Shaping a minibinder against a DinB-like protein

The target was a DinB-like domain-containing protein from unclassified Deltaproteobacteria, possibly just one domain of it.

Target sequence: MLPNIQKQYDDLKLKLEALLQRLDSLTTERLYYKAGPDKWSIVEAVEHLVIAETGLIEELSKNIPISTLDPAAKTPDKHRIVIKVMERDIEVDVPHESLEPHGRTALEDLLAQWDDIRAMLPGLLAQIAPDKIEDPVFQHPFGGPLDIADTLQFFEVHFDNHMRHIDRILAQPEK

Starting minibinder, 70 residues: QDEDDEDDEEIREKLFEMMIELLEKMQDKGYPRQEIFIAYMMMTRIMSAPGGDPKEALQAFIKIAKKFLQ

The predicted pose of the binder on its target:
Amino acid sequence: MLPNIQKQYDDLKLKLEALLQRLDSLTTERLYYKAGPDKWSIVEAVEHLVIAETGLIEELSKNIPISTLDPAAKTPDKHRIVIKVMERDIEVDVPHESLEPHGRTALEDLLAQWDDIRAMLPGLLAQIAPDKIEDPVFQHPFGGPLDIADTLQFFEVHFDNHMRHIDRILAQPEK
Amino acid sequence: QDEDDEDDEEIREKLFEMMIELLEKMQDKGYPRQEIFIAYMMMTRIMSAPGGDPKEALQAFIKIAKKFLQ
Repeated sequence: MLPNIQKQYDDLKLKLEALLQRLDSLTTERLYYKAGPDKWSIVEAVEHLVIAETGLIEELSKNIPISTLDPAAKTPDKHRIVIKVMERDIEVDVPHESLEPHGRTALEDLLAQWDDIRAMLPGLLAQIAPDKIEDPVFQHPFGGPLDIADTLQFFEVHFDNHMRHIDRILAQPEK
Repeated sequence: QDEDDEDDEEIREKLFEMMIELLEKMQDKGYPRQEIFIAYMMMTRIMSAPGGDPKEALQAFIKIAKKFLQ
């Protein structure tokens, strides 16, 4: 694995480990509480992250070691907007209905799925040759085709956005 | 030529900041997520316009901002 990509992966790994400690410190009641029918519980936010990262692995598997995406279609300005929207906690609808949580999967099963998904990532990242590091490997619906560094940046910022989402859920009293 | 390119980059950076600020203001004023999403989609299209003149992109943004900040 290339050094800069290794650092991004290590940061993602540490962030997940920190989330697991937070989740372990919460009661089942708190984890599943919904403030309203259109509000996510903490477990639903976790489900959304698992769905998104499943899509990540599927897309990387198609485009590593050989990309099927058009490098001329890369749009750094769109990627910047996507990143900034998440950094500023601007809530927009998910781009596809398939990214919405269903609320039917238990936390323990979600965490097992997430562990399986994350275990695939190092092997995929190790297959990226140094001379292909700028080839697009992930098609973002609004940000366009992304190389691996921009892809991992997106998933890190997306993860952090939902950690702040969880913080906002925890700041509200249960009623 | 180099000065024109530098001016265009400055305009693009200003436009980017204004686009993000518009979305933040819409959220702070309680706009529905669907309207914020529509504005977000319009912004990504403005930034991706082929042969995009930053001054024309800025004018397009101003029209959008007037629509949403009435």

The site comprised a helical stretch of the target from D77 to R88, the loop from D89 to D93, and F142 in another loop. It mixed charged side chains with nonpolar ones such as I81, V85 and I90, and the binder faced it with two helices. All structures and binding effects here, however plausible, were computed rather than measured. Each design applied swaps to the binder in the reference, meaning the best design so far.

Design 1. R became K at position 12, and T became Q at position 44. R12 had formed a salt bridge with target D77, while T44 only grazed K78 and I81. The design was predicted to bind more tightly and became the reference. K12 scarcely reached D77, but Q44 packed against K78 and I81. The longer glutamine may have filled a gap, although neither swap was tested alone.

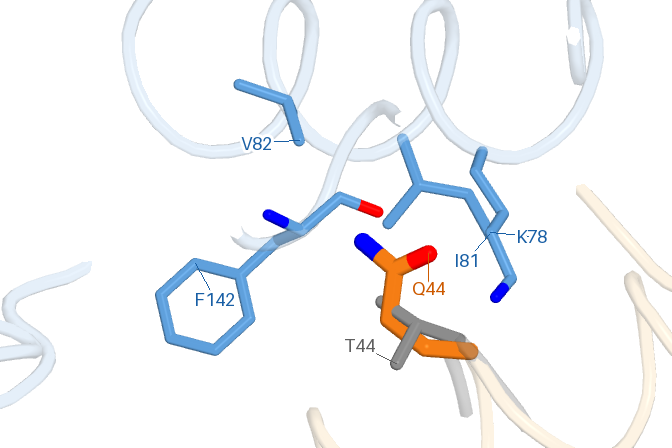
T to Q at position 44 near K78, I81 and F142, with the old side chain gray, the new one orange and target residues blue. Only one of the repeated predictions is pictured each time, with dashes for its possible hydrogen bonds; only those that persist from model to model count as bonds in the text.

Design 2. The swaps were E to N at position 13 and R to K at position 33, residues that had salt bridges to target R80 and E91, respectively. Weaker binding was predicted. K33 kept its bridge, whereas N13 made just a hydrogen bond to R80. The lost charge pair was a possible cause, but the two effects could not be separated.

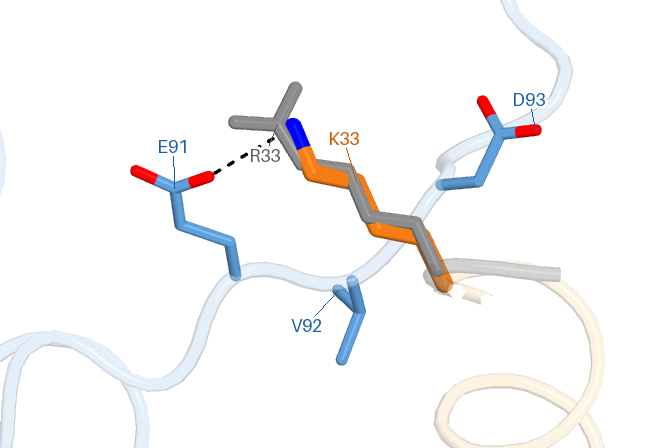
R to K at position 33, beside target E91, V92 and D93.

Design 3. K, in faint contact with target D77, was changed to S at position 12. This was predicted to be damaging. Serine had no lasting contact with the target. So small a change in contacts explained little, though a positive charge near D77 may have helped even without a salt bridge.

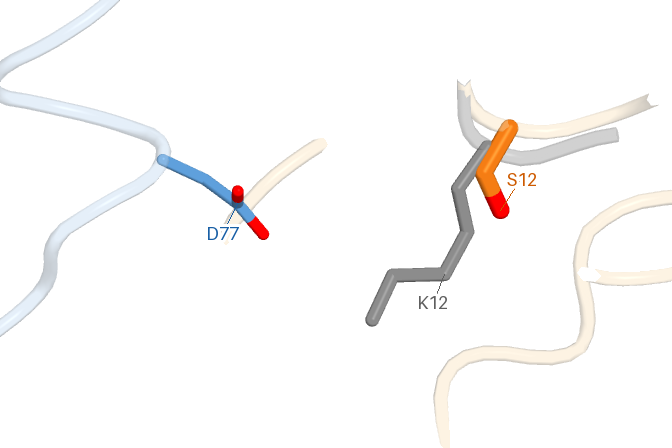
K to S at position 12, with target D77.

Design 4. Q gave way to R at position 27 in helix 1. The glutamine had hydrogen-bonded to the target backbone at D89 and E91 and packed against I90. The variant was predicted to bind more weakly. Arginine still leaned on I90 but bonded to the backbone of R88 instead. Glutamine's length and its amide, both donor and acceptor, probably matched this loop better.

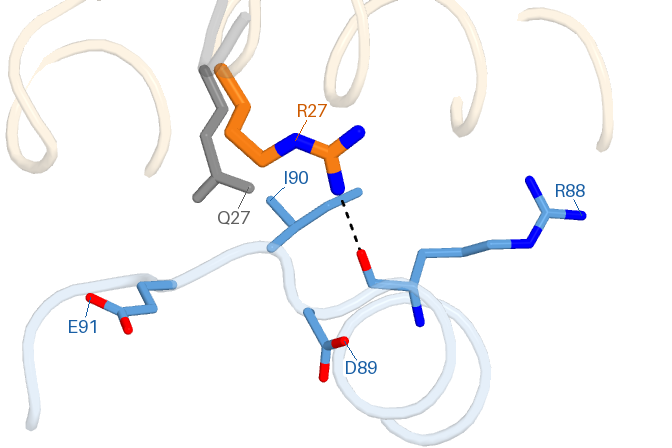
Q to R at position 27, along target residues R88 to E91.

Design 5. I was swapped to K at position 20, and L to F at position 23. I20 had rested against target K84 and R88, and L23 against I90. The pair was predicted to be severely damaging, and no reliable bound structure emerged. Lysine may have been repelled by its positive neighbours, or phenylalanine may have crowded I90.

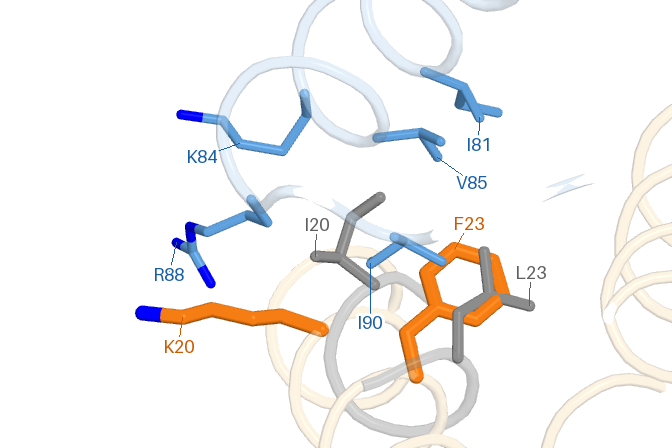
I to K at position 20 and L to F at position 23, laid onto the reference pose near target K84, R88 and I90.

Design 6. Helix 2 took two swaps, I to S at position 36 and Q to I at position 44. I36 had brushed target I90, E91 and V92, while Q44 packed against K78 and I81. Much weaker binding was predicted, with the binder's placement left uncertain. Branched isoleucine may have lacked glutamine's reach and polar tip, and serine may have removed support from the binder's own fold.

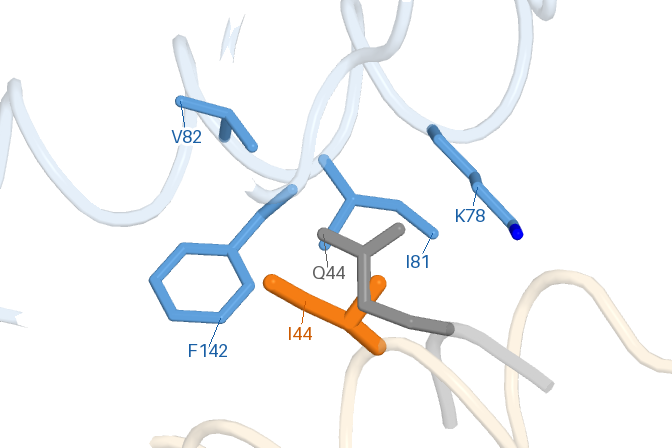
Q to I at position 44, near target K78, I81 and F142.

Design 7. F became Q at position 16, and E became Y at position 24. F16 had covered target R80, I81 and K84, while E24 packed against R88 and I90 and formed a salt bridge with R88. This design was predicted to bind far more weakly and yielded no dependable pose. Losing nonpolar cover at position 16 or adding a ring at 24 could have been responsible.

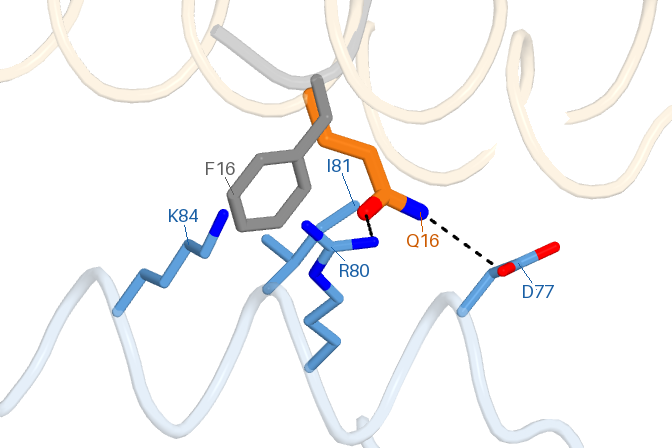
F to Q at position 16, facing target R80, I81 and K84.

Design 8. The swaps were Q to N at position 27 and M to R at position 47. Q27 had engaged the target loop from D89 to E91, and M47 had lain against D77 and I81. Together they were predicted to be highly damaging, and the complex could not be modelled with confidence. Asparagine was perhaps too short for the loop, or arginine too polar for I81.

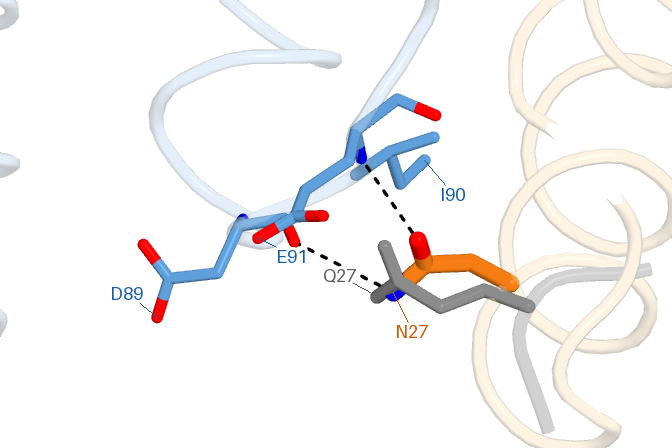
Q to N at position 27, beside target D89, I90 and E91.

Design 9. Y was swapped to M at position 40, where the ring had packed against target I81, V85, V92 and F142. The swap was predicted to be advantageous and was carried into the new reference. Methionine retained only I81 and V85, but binder R33 gained packing against V92 and D93 and a backbone-to-backbone hydrogen bond with D93. A slimmer, flexible side chain may have let helix 2 settle closer to the loop.

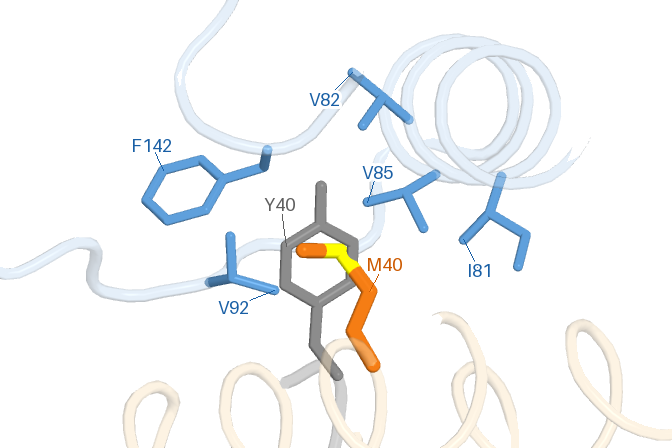
Y to M at position 40, among target I81, V85, V92 and F142.

Design 10. E became Q at both position 13 and position 24, which had formed salt bridges with target R80 and R88. The design was predicted to bind more weakly. Q13 hydrogen-bonded to R80, and Q24 kept only I90, while binder E21 took up a bridge with R88. Removing two negative charges opposite a basic helix may have cost attraction that nothing fully replaced.

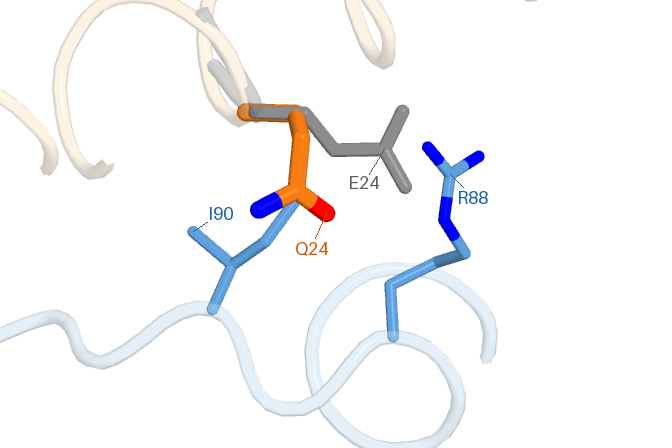
E to Q at position 24, with target R88 and I90.

Design 11. M, which just skimmed target I81, was replaced by W at position 43. The prediction was for weaker binding. Tryptophan found no stable target contact, binder M40 shifted from V85 to F142, and Q44 lost the hydrogen bonds it had been making to the backbone of K78 and F142. The bulky ring probably displaced its neighbours.

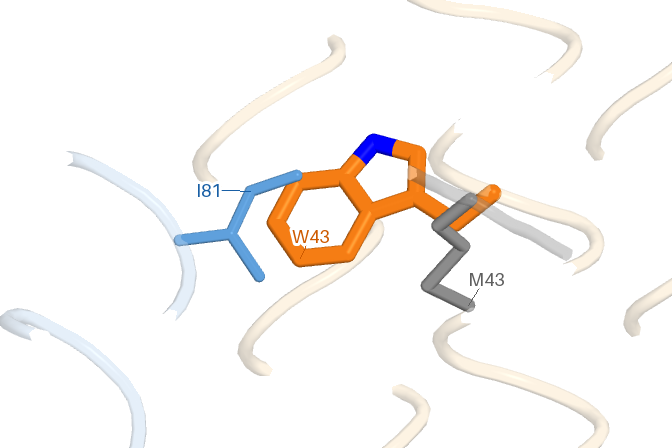
M to W at position 43, near target I81.

Design 12. E was changed to L at position 24, and R to K at position 33. E24 had touched target I90 and bridged to R88, while R33 lay along E91 to D93, bridging to E91. The swaps were predicted to be tolerated, with no clear gain, so the reference stayed. K33 reproduced arginine's contacts, L24 packed against R88 and I90, and binder E21 bridged to R88. Retained packing may have made the charge at position 24 dispensable.

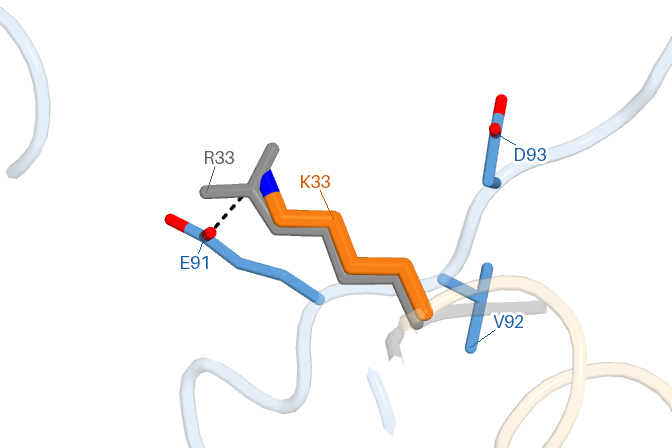
R to K at position 33, along target E91, V92 and D93.

Design 13. S, which sat against target K78, became Q at position 48. This was predicted to be damaging. Q48 packed against D77 and hydrogen-bonded to it, but binder Q44 again lost both bonds to the target backbone, and M40 lost V85. The added contact apparently came at the price of shifting helix 2.

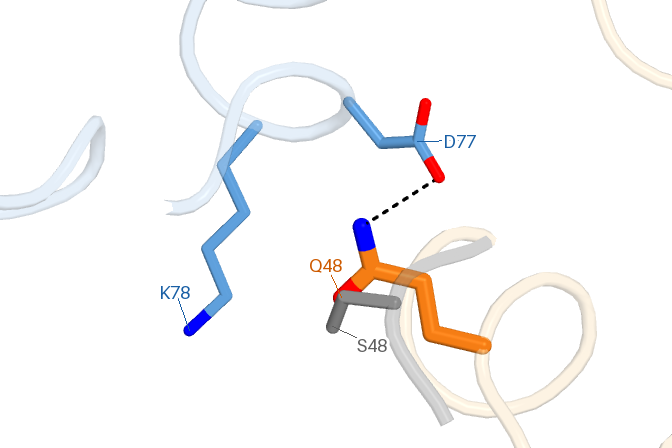
S to Q at position 48, near target D77 and K78.

Design 14. E was swapped to L at position 13, and F to L at position 16. E13 had bridged to target R80, and F16 had packed against R80, I81 and K84. Predicted binding was essentially unchanged, and the reference was kept. L13 hardly met R80, while L16 held R80 and I81. The salt bridge thus seemed nonessential in this pairing, although the contacts did not reveal what offset its loss.

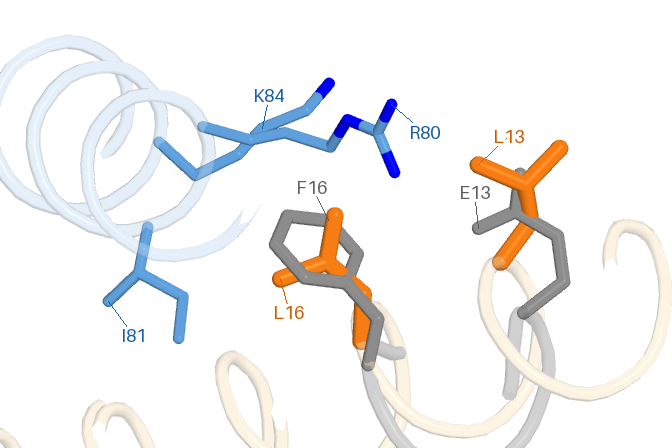
F to L at position 16 and E to L at position 13, facing target R80, I81 and K84.

Design 15. F became T at position 37, where it had packed against target V92, V94, P95 and F142. The design was predicted to bind more tightly and replaced the reference. T37 hydrogen-bonded to the backbone of D93 and packed against D93 and F142. Binder M40 gained F142, while R33 gave up its backbone bond to D93. A small hydroxyl-bearing side chain probably suited the loop's exposed backbone better than a ring did.

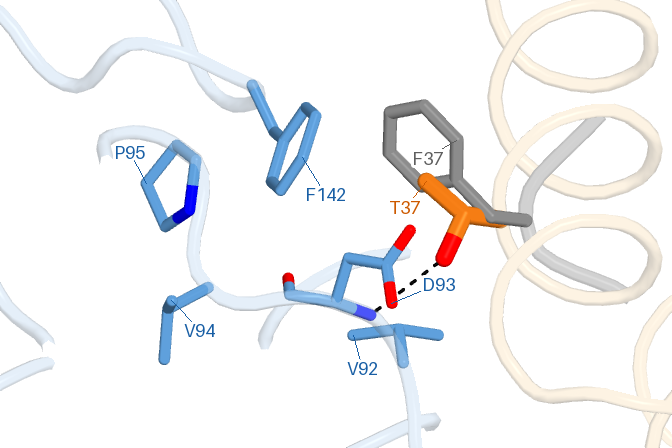
F to T at position 37, near target V92, D93, P95 and F142.

Design 16. The swaps were F to L at position 16, which had covered target R80, I81 and K84, and I to L at position 20, which had touched K84 and R88. They were predicted to be tolerated, but did not displace the reference. L16 kept only R80, while L20 added V85 to isoleucine's contacts, so gains and losses in packing may have balanced.

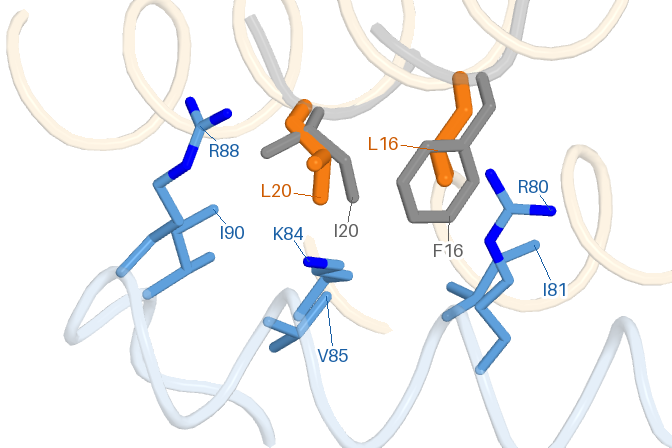
I to L at position 20 and F to L at position 16, along the target helix from R80 to R88.

The best overall was design 15, carrying K12, T37, M40 and Q44. It was predicted to bind far more tightly than the start, through a confidently modelled interface.

Final sequence: QDEDDEDDEEIKEKLFEMMIELLEKMQDKGYPRQEITIAMMMMQRIMSAPGGDPKEALQAFIKIAKKFLQ

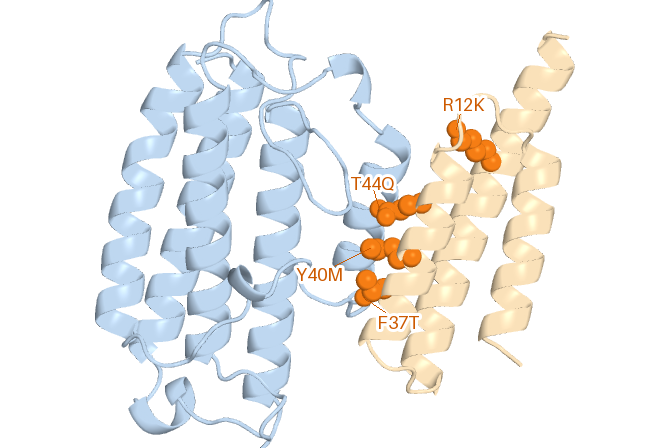
The final complex, with the target pale blue, the binder pale orange and side chains that differ from the start as orange spheres.

On helix 1, the predictions favored nonpolar binder residues at positions 16, 20 and 23, covering target I81, I90 and the stems of R80, K84 and R88. Q27 suited the loop backbone, and lysine was preferred to serine at 12. Glutamates at 13 and 24 paired with R80 and R88. In paired swaps, leucine was tolerated at either, whereas designs with amides there fared worse.

On helix 2, the predictions favored a positive residue at 33 for target E91, threonine at 37 for the D93 backbone, and methionine at 40 for I81, V85 and F142. Q44 reached the backbone of K78 and F142, flanked by M41 on F142 and M47 on I81. They argued against aromatic bulk at 37, 40 and 43, glutamine at 48 and arginine at 27. Less certainly, since those swaps came in pairs, they also discouraged polar or charged residues at 16, 20, 36 and 47.